# Side-chain changes in a nanobody designed against a PspA-associated domain

The starting design is a 123-residue nanobody (VHH) modelled against a PspA-associated domain-containing protein from the Terrabacteria group. It sits with CDR2 across a surface of strand, loop and helix residues, and CDR3 along a neighbouring loop.

Target sequence, possibly one domain of the protein: MIIRLLGQGQFDVSEETVAALNELDAALQAAVDRGDELAFRQALGEMLVLVQERGHRLPDDYLGPSDLVLPPADATVEEVRALLGEEGLIPG

Starting design: QLQLQESGPGLVKPSETLSLTCTVSGGGISFIRSAYGWIRQPPGKGLEWIGDIYFGGYTDYNPSLENRVTISVDTSKNQFSLKLSSVTAADTAVYYCARQEYRNRGGGASMVRGQGTLVTVSS

Predicted structure:
Amino acid sequence: MIIRLLGQGQFDVSEETVAALNELDAALQAAVDRGDELAFRQALGEMLVLVQERGHRLPDDYLGPSDLVLPPADATVEEVRALLGEEGLIPG
Amino acid sequence: QLQLQESGPGLVKPSETLSLTCTVSGGGISFIRSAYGWIRQPPGKGLEWIGDIYFGGYTDYNPSLENRVTISVDTSKNQFSLKLSSVTAADTAVYYCARQEYRNRGGGASMVRGQGTLVTVSS
């Protein structure tokens, strides 16, 4: 799975890491729904760290599309709410 | 069905700014799991990603071009645009606008692309 971290580039991420991200996505979605900024910041931060630490960064000249895009660490709850739609950030 | 159409000058002088507009029809501009951007193909070469604009105005650009590229959107006109400054003959290419949709629960990533417009950089 190819995930773009805005401002950082594209990462190739294993299915095991995607499963861990799905759990964090549920926490993120719940935090957004109730307006809990602390929980939102924690879940988003953990998602970004997981991709950075467990993913393999693709070269800058890689042309393949991203399967997912994660918001940057400083994204607001409102910006992420507009992104979530009905399915959350991680499909599944 | 969503359609994208490039428009702008086909000839640009060196050192000037290349300016293209993409008009979206058959639907509106939405940033829910979608981004809008530009790719190009220089003559006899492969495709080169230029950049995309995401929700909240966030942009990601090809690092080789990032100091010369601006992508912007006007949702009221269903348009997004490319500005590439300080062009040289190396910027001669067919330019395509595109909408990318990330994976969702019902499918994989997809792309809708315009027909392309040739821009020649020449004195």
């Amino acid at each position: 799975m190819i995930i773009r971290l805005l401002g950082q580039g594209q990462f190739d991420v294993s299915e095991e890491t995607v499963a861990a991200l799905n759990e964090l996505d549920a926490a993120l979605q719940a935090a957004v729904d109730r307006g809990d900024e602390l929980a939102f910041r924690q879940a988003l931060g953990e998602m970004l760290v997981l991709v950075q630490e467990r993913g393999h960064r693709l070269p800058d000249d890689y042309l393949g599309p991203s399967d997912l895009v994660l918001p940057p660490a400083d994204a607001t709850v409102e910006e992420v709410r507009a992104l979530l739609g009905e399915e959350g950030l991680i499909p599944g | 069905q969503l359609q994208l159409q490039e428009s702008g000058p086909g000839l640009v002088k060196p050192s000037e700014t290349l300016s293209l507009t993409c008009t979206v029809s058959g639907g509106g501009i939405s940033f829910i799991r979608s981004a809008y951007g530009w790719i190009r193909q220089p003559p006899g070469k492969g495709l080169e990603w230029i950049g995309d604009i995401y929700f909240g105005g966030y942009t990601d650009y090809n690092p080789s071009l990032e100091n010369r590229v601006t992508i912007s959107v006007d949702t009221s006109k269903n348009q997004f645009s490319l500005k590439l400054s300080s062009v040289t003959a190396a910027d001669t290419a067919v330019y395509y606008c595109a909408r990318q949709e990330y994976r969702n629960r019902g499918g994989g990533a997809s792309m809708v692309r315009g027909q392309g417009t040739l821009v020649t950089v020449s004195s």

Numbering is sequential along each chain and follows no antibody scheme. In CDR2, binder Y54 and D60 engage target R4, while binder F55 and Y58 lie against target L6 and nearby prolines. Binder R103 in CDR3 forms a salt bridge with target D67, as binder R33 in CDR1 does with target E87.

All structures and changes in binding are computational predictions, unconfirmed by measurement. Each candidate is made from, and compared with, the best design so far, called the incumbent. All mutations are in the binder.

## 1. N104->T

N104 in CDR3 only grazes target P91. The binding call for N104->T is a predicted gain, and the mutation is carried forward.

T104 remains peripheral, near target E87 and P91, but binder R103 now meets target M1 and binder A109 meets target D67. The branched threonine may help by adjusting the loop's shape.

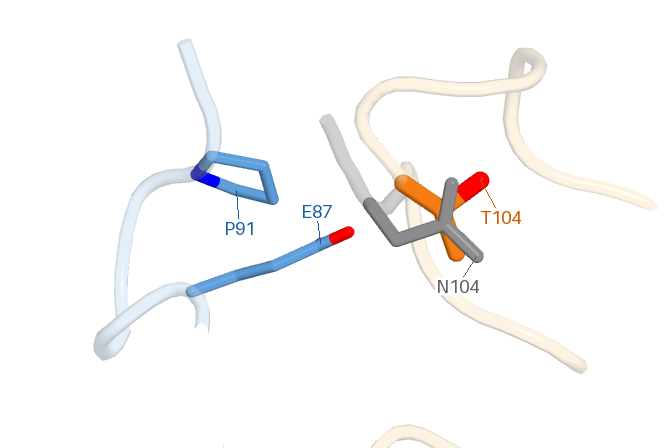
N104->T beside target E87 and P91, with the old side chain gray, the new one orange and target residues blue. The close-ups each come from a single predicted structure, whose polar contacts are dashed; some don't hold up in repeat predictions, and the text doesn't count them.

## 2. Y58->G

Y58 in CDR2 lies against target L6, P72 and E79 and hydrogen-bonds to E79. If we introduce Y58->G, we expect much looser binding. The incumbent stays.

The candidate cannot be placed reliably on the target. Glycine removes both ring and hydroxyl, which suggests that the tyrosine is an anchor.

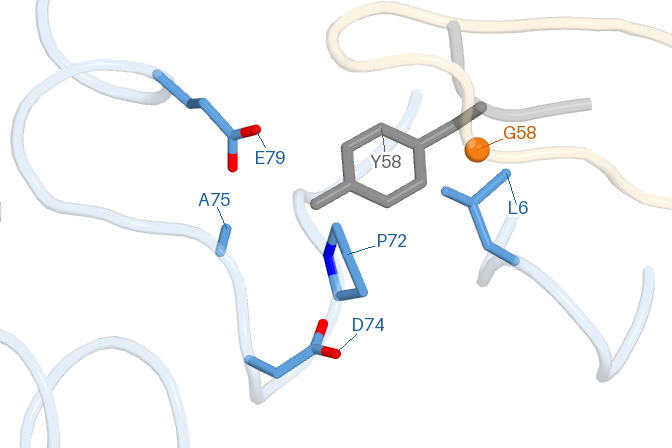
Y58->G with target L6, P72, A75 and E79.

## 3. Y102->F and G108->P

In CDR3, Y102 rests on target V69, while G108 has no lasting contact. The variant's predicted engagement with the target intensifies, and both mutations are kept.

F102 still meets target V69, and P108 stays off the interface. Binder R103 gains target P91, while binder A109 loses target D67. The hydroxyl appears dispensable and proline may stiffen the loop, but neither effect is isolated.

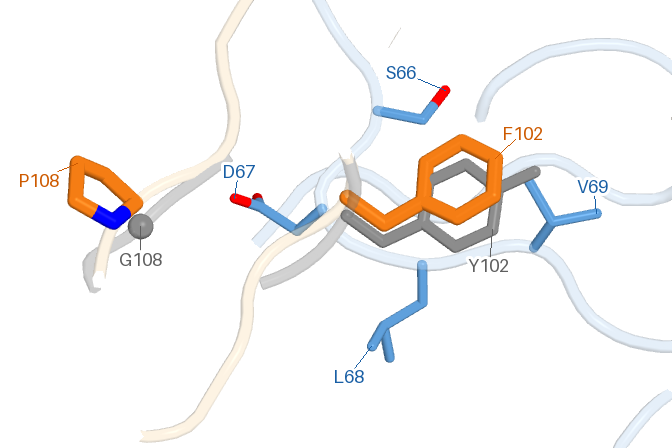
Y102->F and G108->P with target S66, D67, L68 and V69.

## 4. R33->S, Y54->F, F102->V and R105->T

In the incumbent, R33 hydrogen-bonds to the target G88 backbone. Y54 hydrogen-bonds to target R4 and contacts target L6 and V69. In CDR3, F102 meets target V69 and R105 meets target E87. The computed binding call is a large loss, so the set is dropped.

No dependable binding position emerges. Losing polar groups and an aromatic ring together may be responsible, but the individual costs cannot be separated.

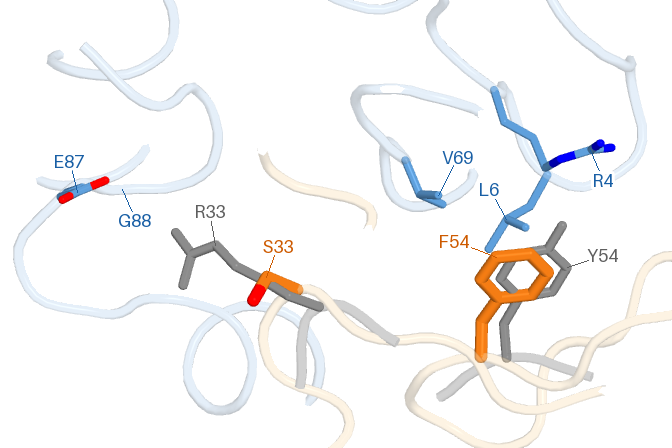
Y54->F and R33->S with target R4, L6, V69, E87 and G88.

## 5. R33->K and Q100->E

R33 bonds to the target G88 backbone, while Q100 in CDR3 touches target P65 and bonds to the target S66 backbone. With both mutations, we expect steady binding, and the incumbent is retained.

K33 reaches the backbone of target G88 and L89, and E100 preserves the glutamine's contacts. Similar side chains probably do similar work here.

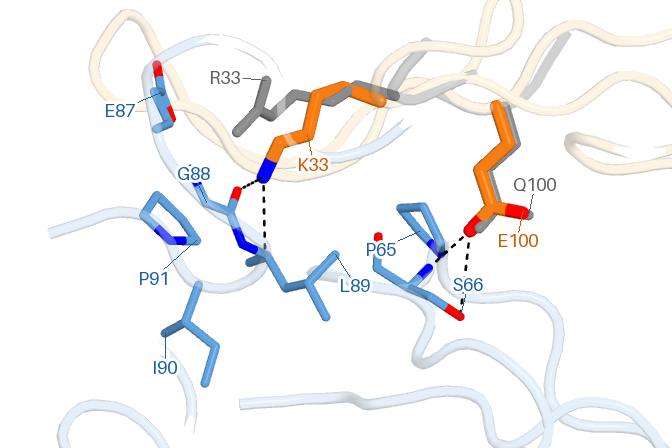
R33->K and Q100->E with target P65, S66, G88 and L89.

## 6. G56->A and A109->P

G56 in CDR2 lies at the edge of target E79, and A109 in CDR3 touches target P65. The variant's modelled engagement strengthens, and it becomes the incumbent.

Binder A56 and F55 now both meet target E79, and P109 spans target P65, S66 and D67. Some contacts lapse, including the bond from binder Q100 to target S66. A closer fit and less flexible loops are plausible reasons, though either mutation could account for the gain.

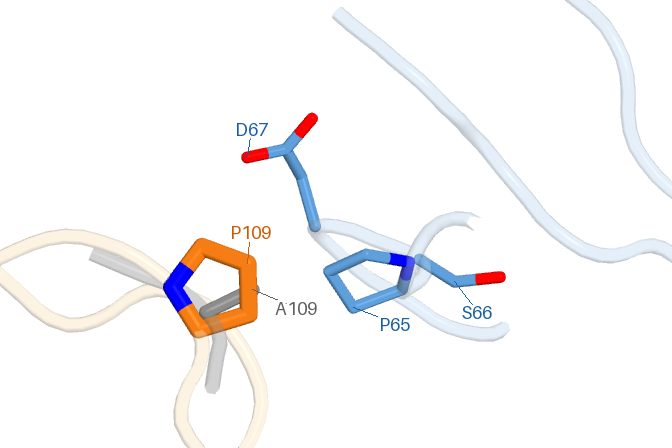
A109->P with target P65, S66 and D67.

## 7. I32->D and Y58->G

I32 in CDR1 brushes target A82 and L83. Y58 contacts target L6, P72 and A75 and hydrogen-bonds to target E79. The binding call is a large predicted loss, and neither mutation is kept.

Neither new residue holds a contact, and binder F55 loses target E79. Removing the tyrosine could explain the result alone, as in candidate 2, so the aspartate's effect is unknown.

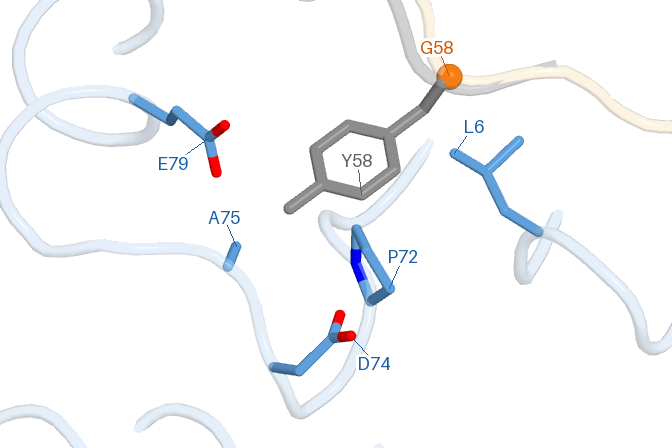
Y58->G with target L6, P72, D74, A75 and E79.

## 8. R103->M

R103 holds target D67 through a salt bridge, close packing and a hydrogen bond between backbones. If we introduce R103->M, predicted binding is looser. The incumbent stays.

M103 keeps the backbone bond and touches target M1, D67 and P91, but cannot pair charges. Binder Y54 also loses its hold on target R4. The added nonpolar contact apparently does not replace the salt bridge.

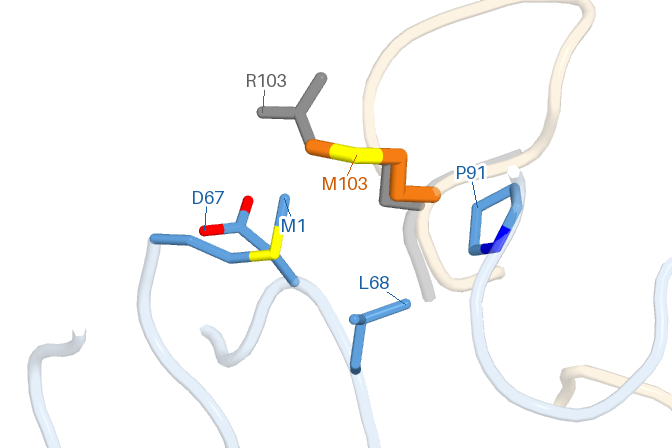
R103->M with target M1, D67, L68 and P91.

## 9. Y54->L and F102->Y

Y54 contacts target R4, L6 and V69, with a hydrogen bond to R4, and F102 rests on target V69. The variant's engagement is predicted to fade, so it is set aside.

L54 retains target L6 and V69 but loses R4, while Y102 spreads along target S66 through V69. Leucine's lack of reach and of a hydroxyl is a likely cause, although the return to tyrosine at 102 may contribute.

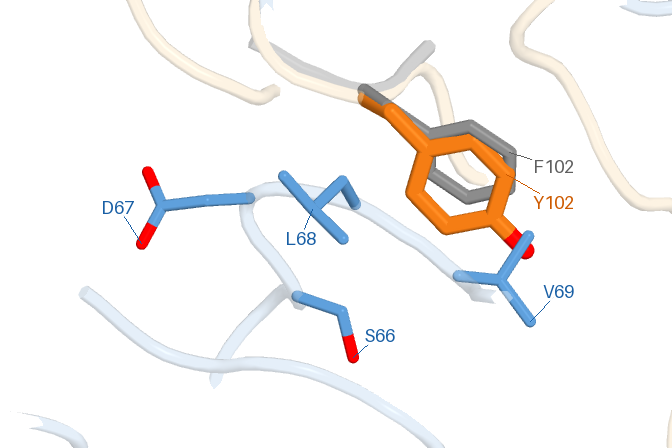
F102->Y with target S66, D67, L68 and V69.

## 10. F55->V and P109->H

F55 sits among target P71, E79 and L83, and P109 covers target P65 through D67. The computed call for this pair is a large loss of binding, and the incumbent stands.

V55 contacts the target helix at E79, A82 and L83 but misses P71, and H109 keeps only target P65. Binder Y54, D60 and R103 also lose packing, suggesting that the fit of both CDR2 and CDR3 is disturbed.

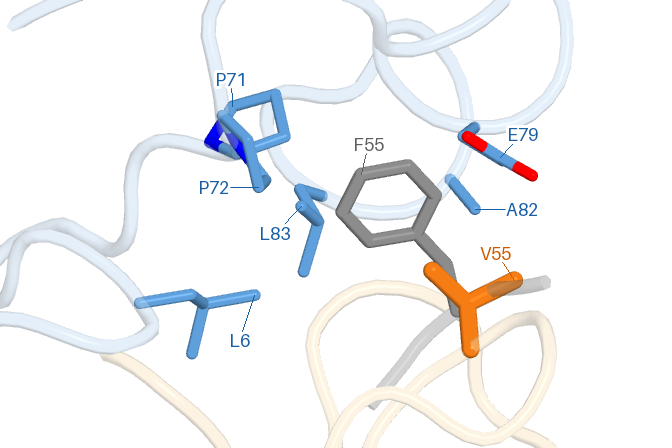
F55->V with target P71, E79, A82 and L83.

## 11. F55->V

This candidate changes only F55, the CDR2 ring against target P71, E79 and L83. With valine there, we expect looser binding, and the mutation is not kept.

V55 reaches only target A82 and L83, so it is probably too short to bridge loop and helix. The loss is smaller than in candidate 10, implying that P109->H adds its own cost there.

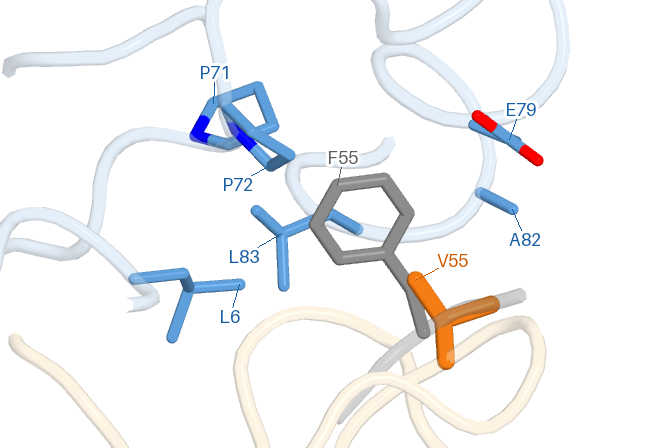
F55->V with target L6, P71, P72, E79, A82 and L83.

## 12. I32->T, Y54->R, D60->E and T104->L

Binder D60 forms a salt bridge with target R4, touches target L6 and bonds to the target G7 backbone. Y54 also holds target R4. I32 skims target A82 and L83, and T104 skims target E87 and P91. The variant's predicted engagement fades sharply, and it is discarded.

Its placement on the target is uncertain. An arginine at 54 may repel target R4, and the longer glutamate may fit poorly, but neither is tested alone.

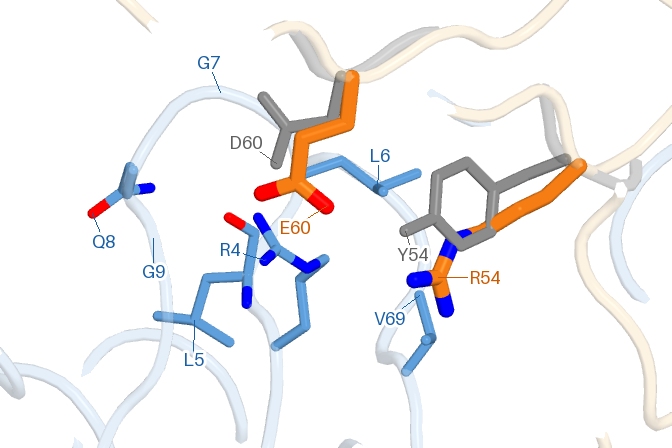
D60->E and Y54->R, laid onto the earlier design's pose, with target R4, L6, G7 and V69.

## 13. S30->N, F31->L, E101->S and G107->S

F31 in CDR1 lightly touches target L83. Its neighbour S30 makes no persistent contact, nor do E101 and G107 in CDR3. The binding call is a predicted gain, and all four mutations are carried forward.

Of the new residues, only S101 even grazes the target, at S66. Binder I32 settles against target A82 and L83 and binder L47 against target L63, while binder R33 loses a salt bridge to target E87 and binder F55 leaves target E79. The mutated residues' own contacts do not explain the gain, which may be indirect.

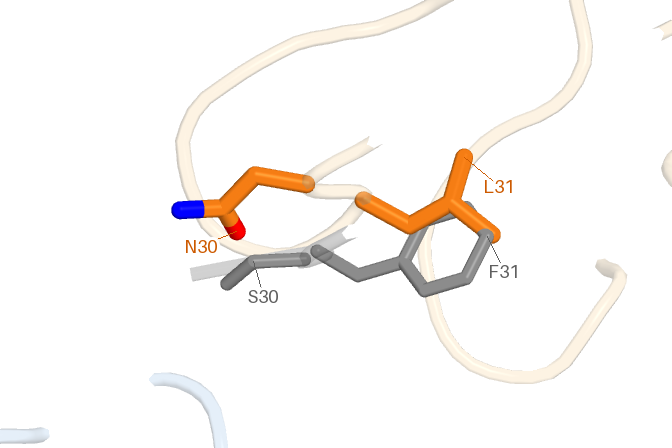
F31->L and S30->N, with no target residue close enough to be drawn.

## 14. A56->K, D60->N, Q100->V and T104->V

A56 meets target E79, and binder D60 pairs with target R4. Q100 touches target P65 and hydrogen-bonds to target S66, while T104 lies near target E87 and P91. If we introduce these mutations, we expect far looser binding. The incumbent stays.

No reliable complex is obtained. Asparagine cannot form the salt bridge and valine has no polar side-chain group, either of which could contribute.

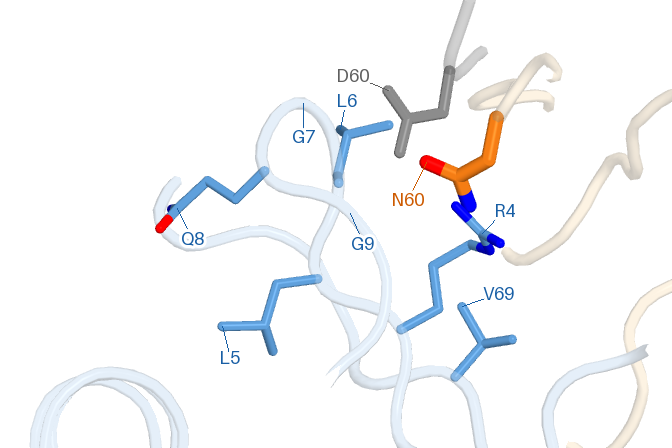
D60->N with target R4, L6, G7 and V69.

## 15. D60->Y

Binder D60, which engages target R4, L6 and G7, is now changed alone. The variant's modelled engagement falls steeply, and it is rejected.

Y60 lies against target R4, G7 and G9 without the salt bridge or the bond to the G7 backbone. Binder W49 also loses target R4. The site appears to need a compact, negatively charged group more than extra surface.

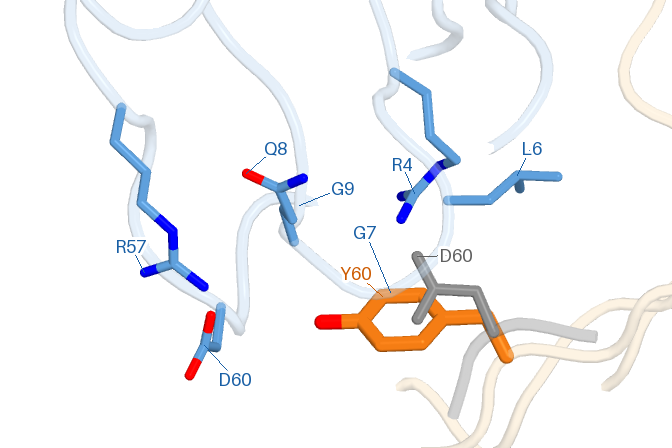
Binder D60->Y with target R4, L6, G7 and G9.

## 16. F55->M, R103->L, T104->I and R105->T

F55 now contacts target V69, P71 and L83, and R103 pairs with target D67. T104 and R105 sit at the margin, by target E87 and P91. The computed binding call is a large loss, leaving the incumbent in place.

The binding position is too uncertain to assign contacts. Removing the ring and the salt bridge together is a plausible cause.

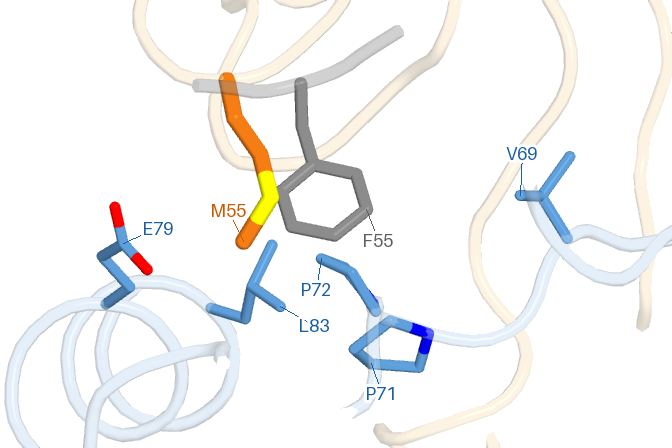
F55->M with target V69, P71, E79 and L83.

## 17. R103->L

R103 contacts target P91 as well as its charged partner, target D67. With leucine alone substituted, we expect looser binding, so arginine stays.

L103 keeps both packing contacts and the backbone bond, but not the salt bridge. Binder F55 also loses target V69, and binder P109 loses target P65. The agreement with candidate 8 suggests that the positive charge matters.

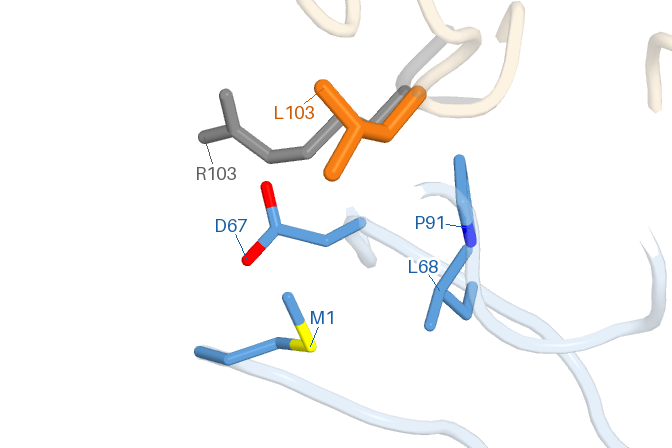
R103->L with target M1, D67, L68 and P91.

## 18. F55->L and D60->L

F55 lies across target V69, P71 and L83, while binder D60 holds target R4, L6 and G7. The variant's engagement is predicted to fade greatly, and neither mutation is kept.

The candidate has no well-defined position on the target. Losing the aspartate may suffice, given candidate 15, though the missing ring could add to the cost.

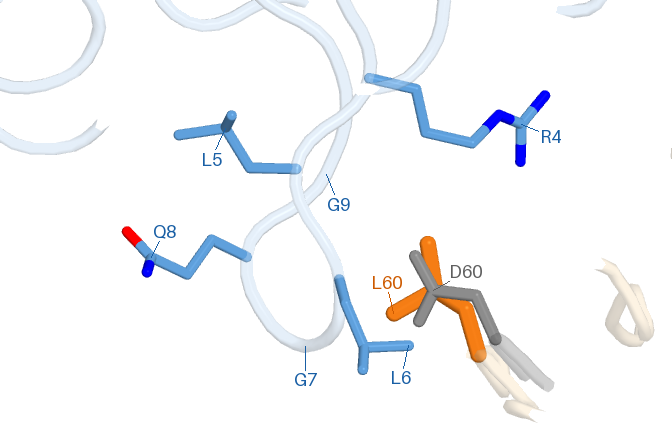
D60->L with target R4, L6, G7 and G9.

## The final design and what the target favors

Candidate 13 is the best design overall, with predicted binding far better than that of the start. It carries S30->N, F31->L, G56->A, E101->S, Y102->F, N104->T, G107->S, G108->P and A109->P.

Final design: QLQLQESGPGLVKPSETLSLTCTVSGGGINLIRSAYGWIRQPPGKGLEWIGDIYFAGYTDYNPSLENRVTISVDTSKNQFSLKLSSVTAADTAVYYCARQSFRTRGSPPSMVRGQGTLVTVSS

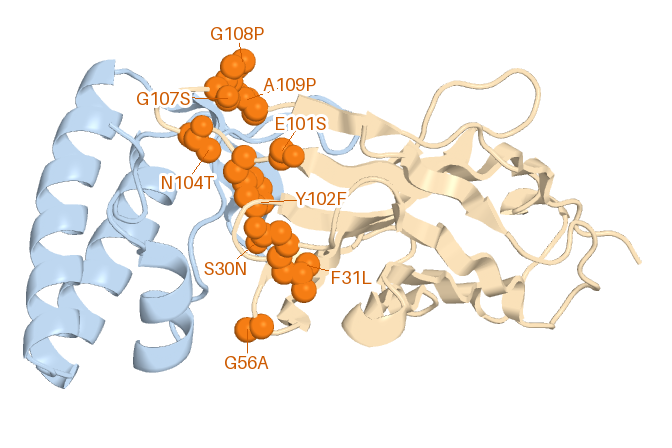
The final complex, with the target pale blue, the binder pale orange and side chains that differ from the start as orange spheres.

The predictions favor an interface built around CDR2. Single mutations support tyrosine at binder 58 against target L6, P72 and E79, aspartate at binder 60 against target R4 and G7, and phenylalanine at binder 55 between target P71 and L83. Tyrosine at binder 54, bonded to target R4, also appears preferred, although it is only changed alongside other positions. In CDR3, the predictions favor arginine at 103 opposite target D67.

Predicted gains come from leaving these residues intact and adjusting their surroundings. Threonine at binder 104 helps on its own. Alanine at 56, phenylalanine at 102 and prolines at 108 and 109 belong to favorable combinations, as do the changes at 30, 31, 101 and 107.

The changes to avoid, on these predictions, are stripping the aromatic rings from CDR2 and replacing the charged partners of target R4 and D67 with uncharged side chains, even ones that still touch the target.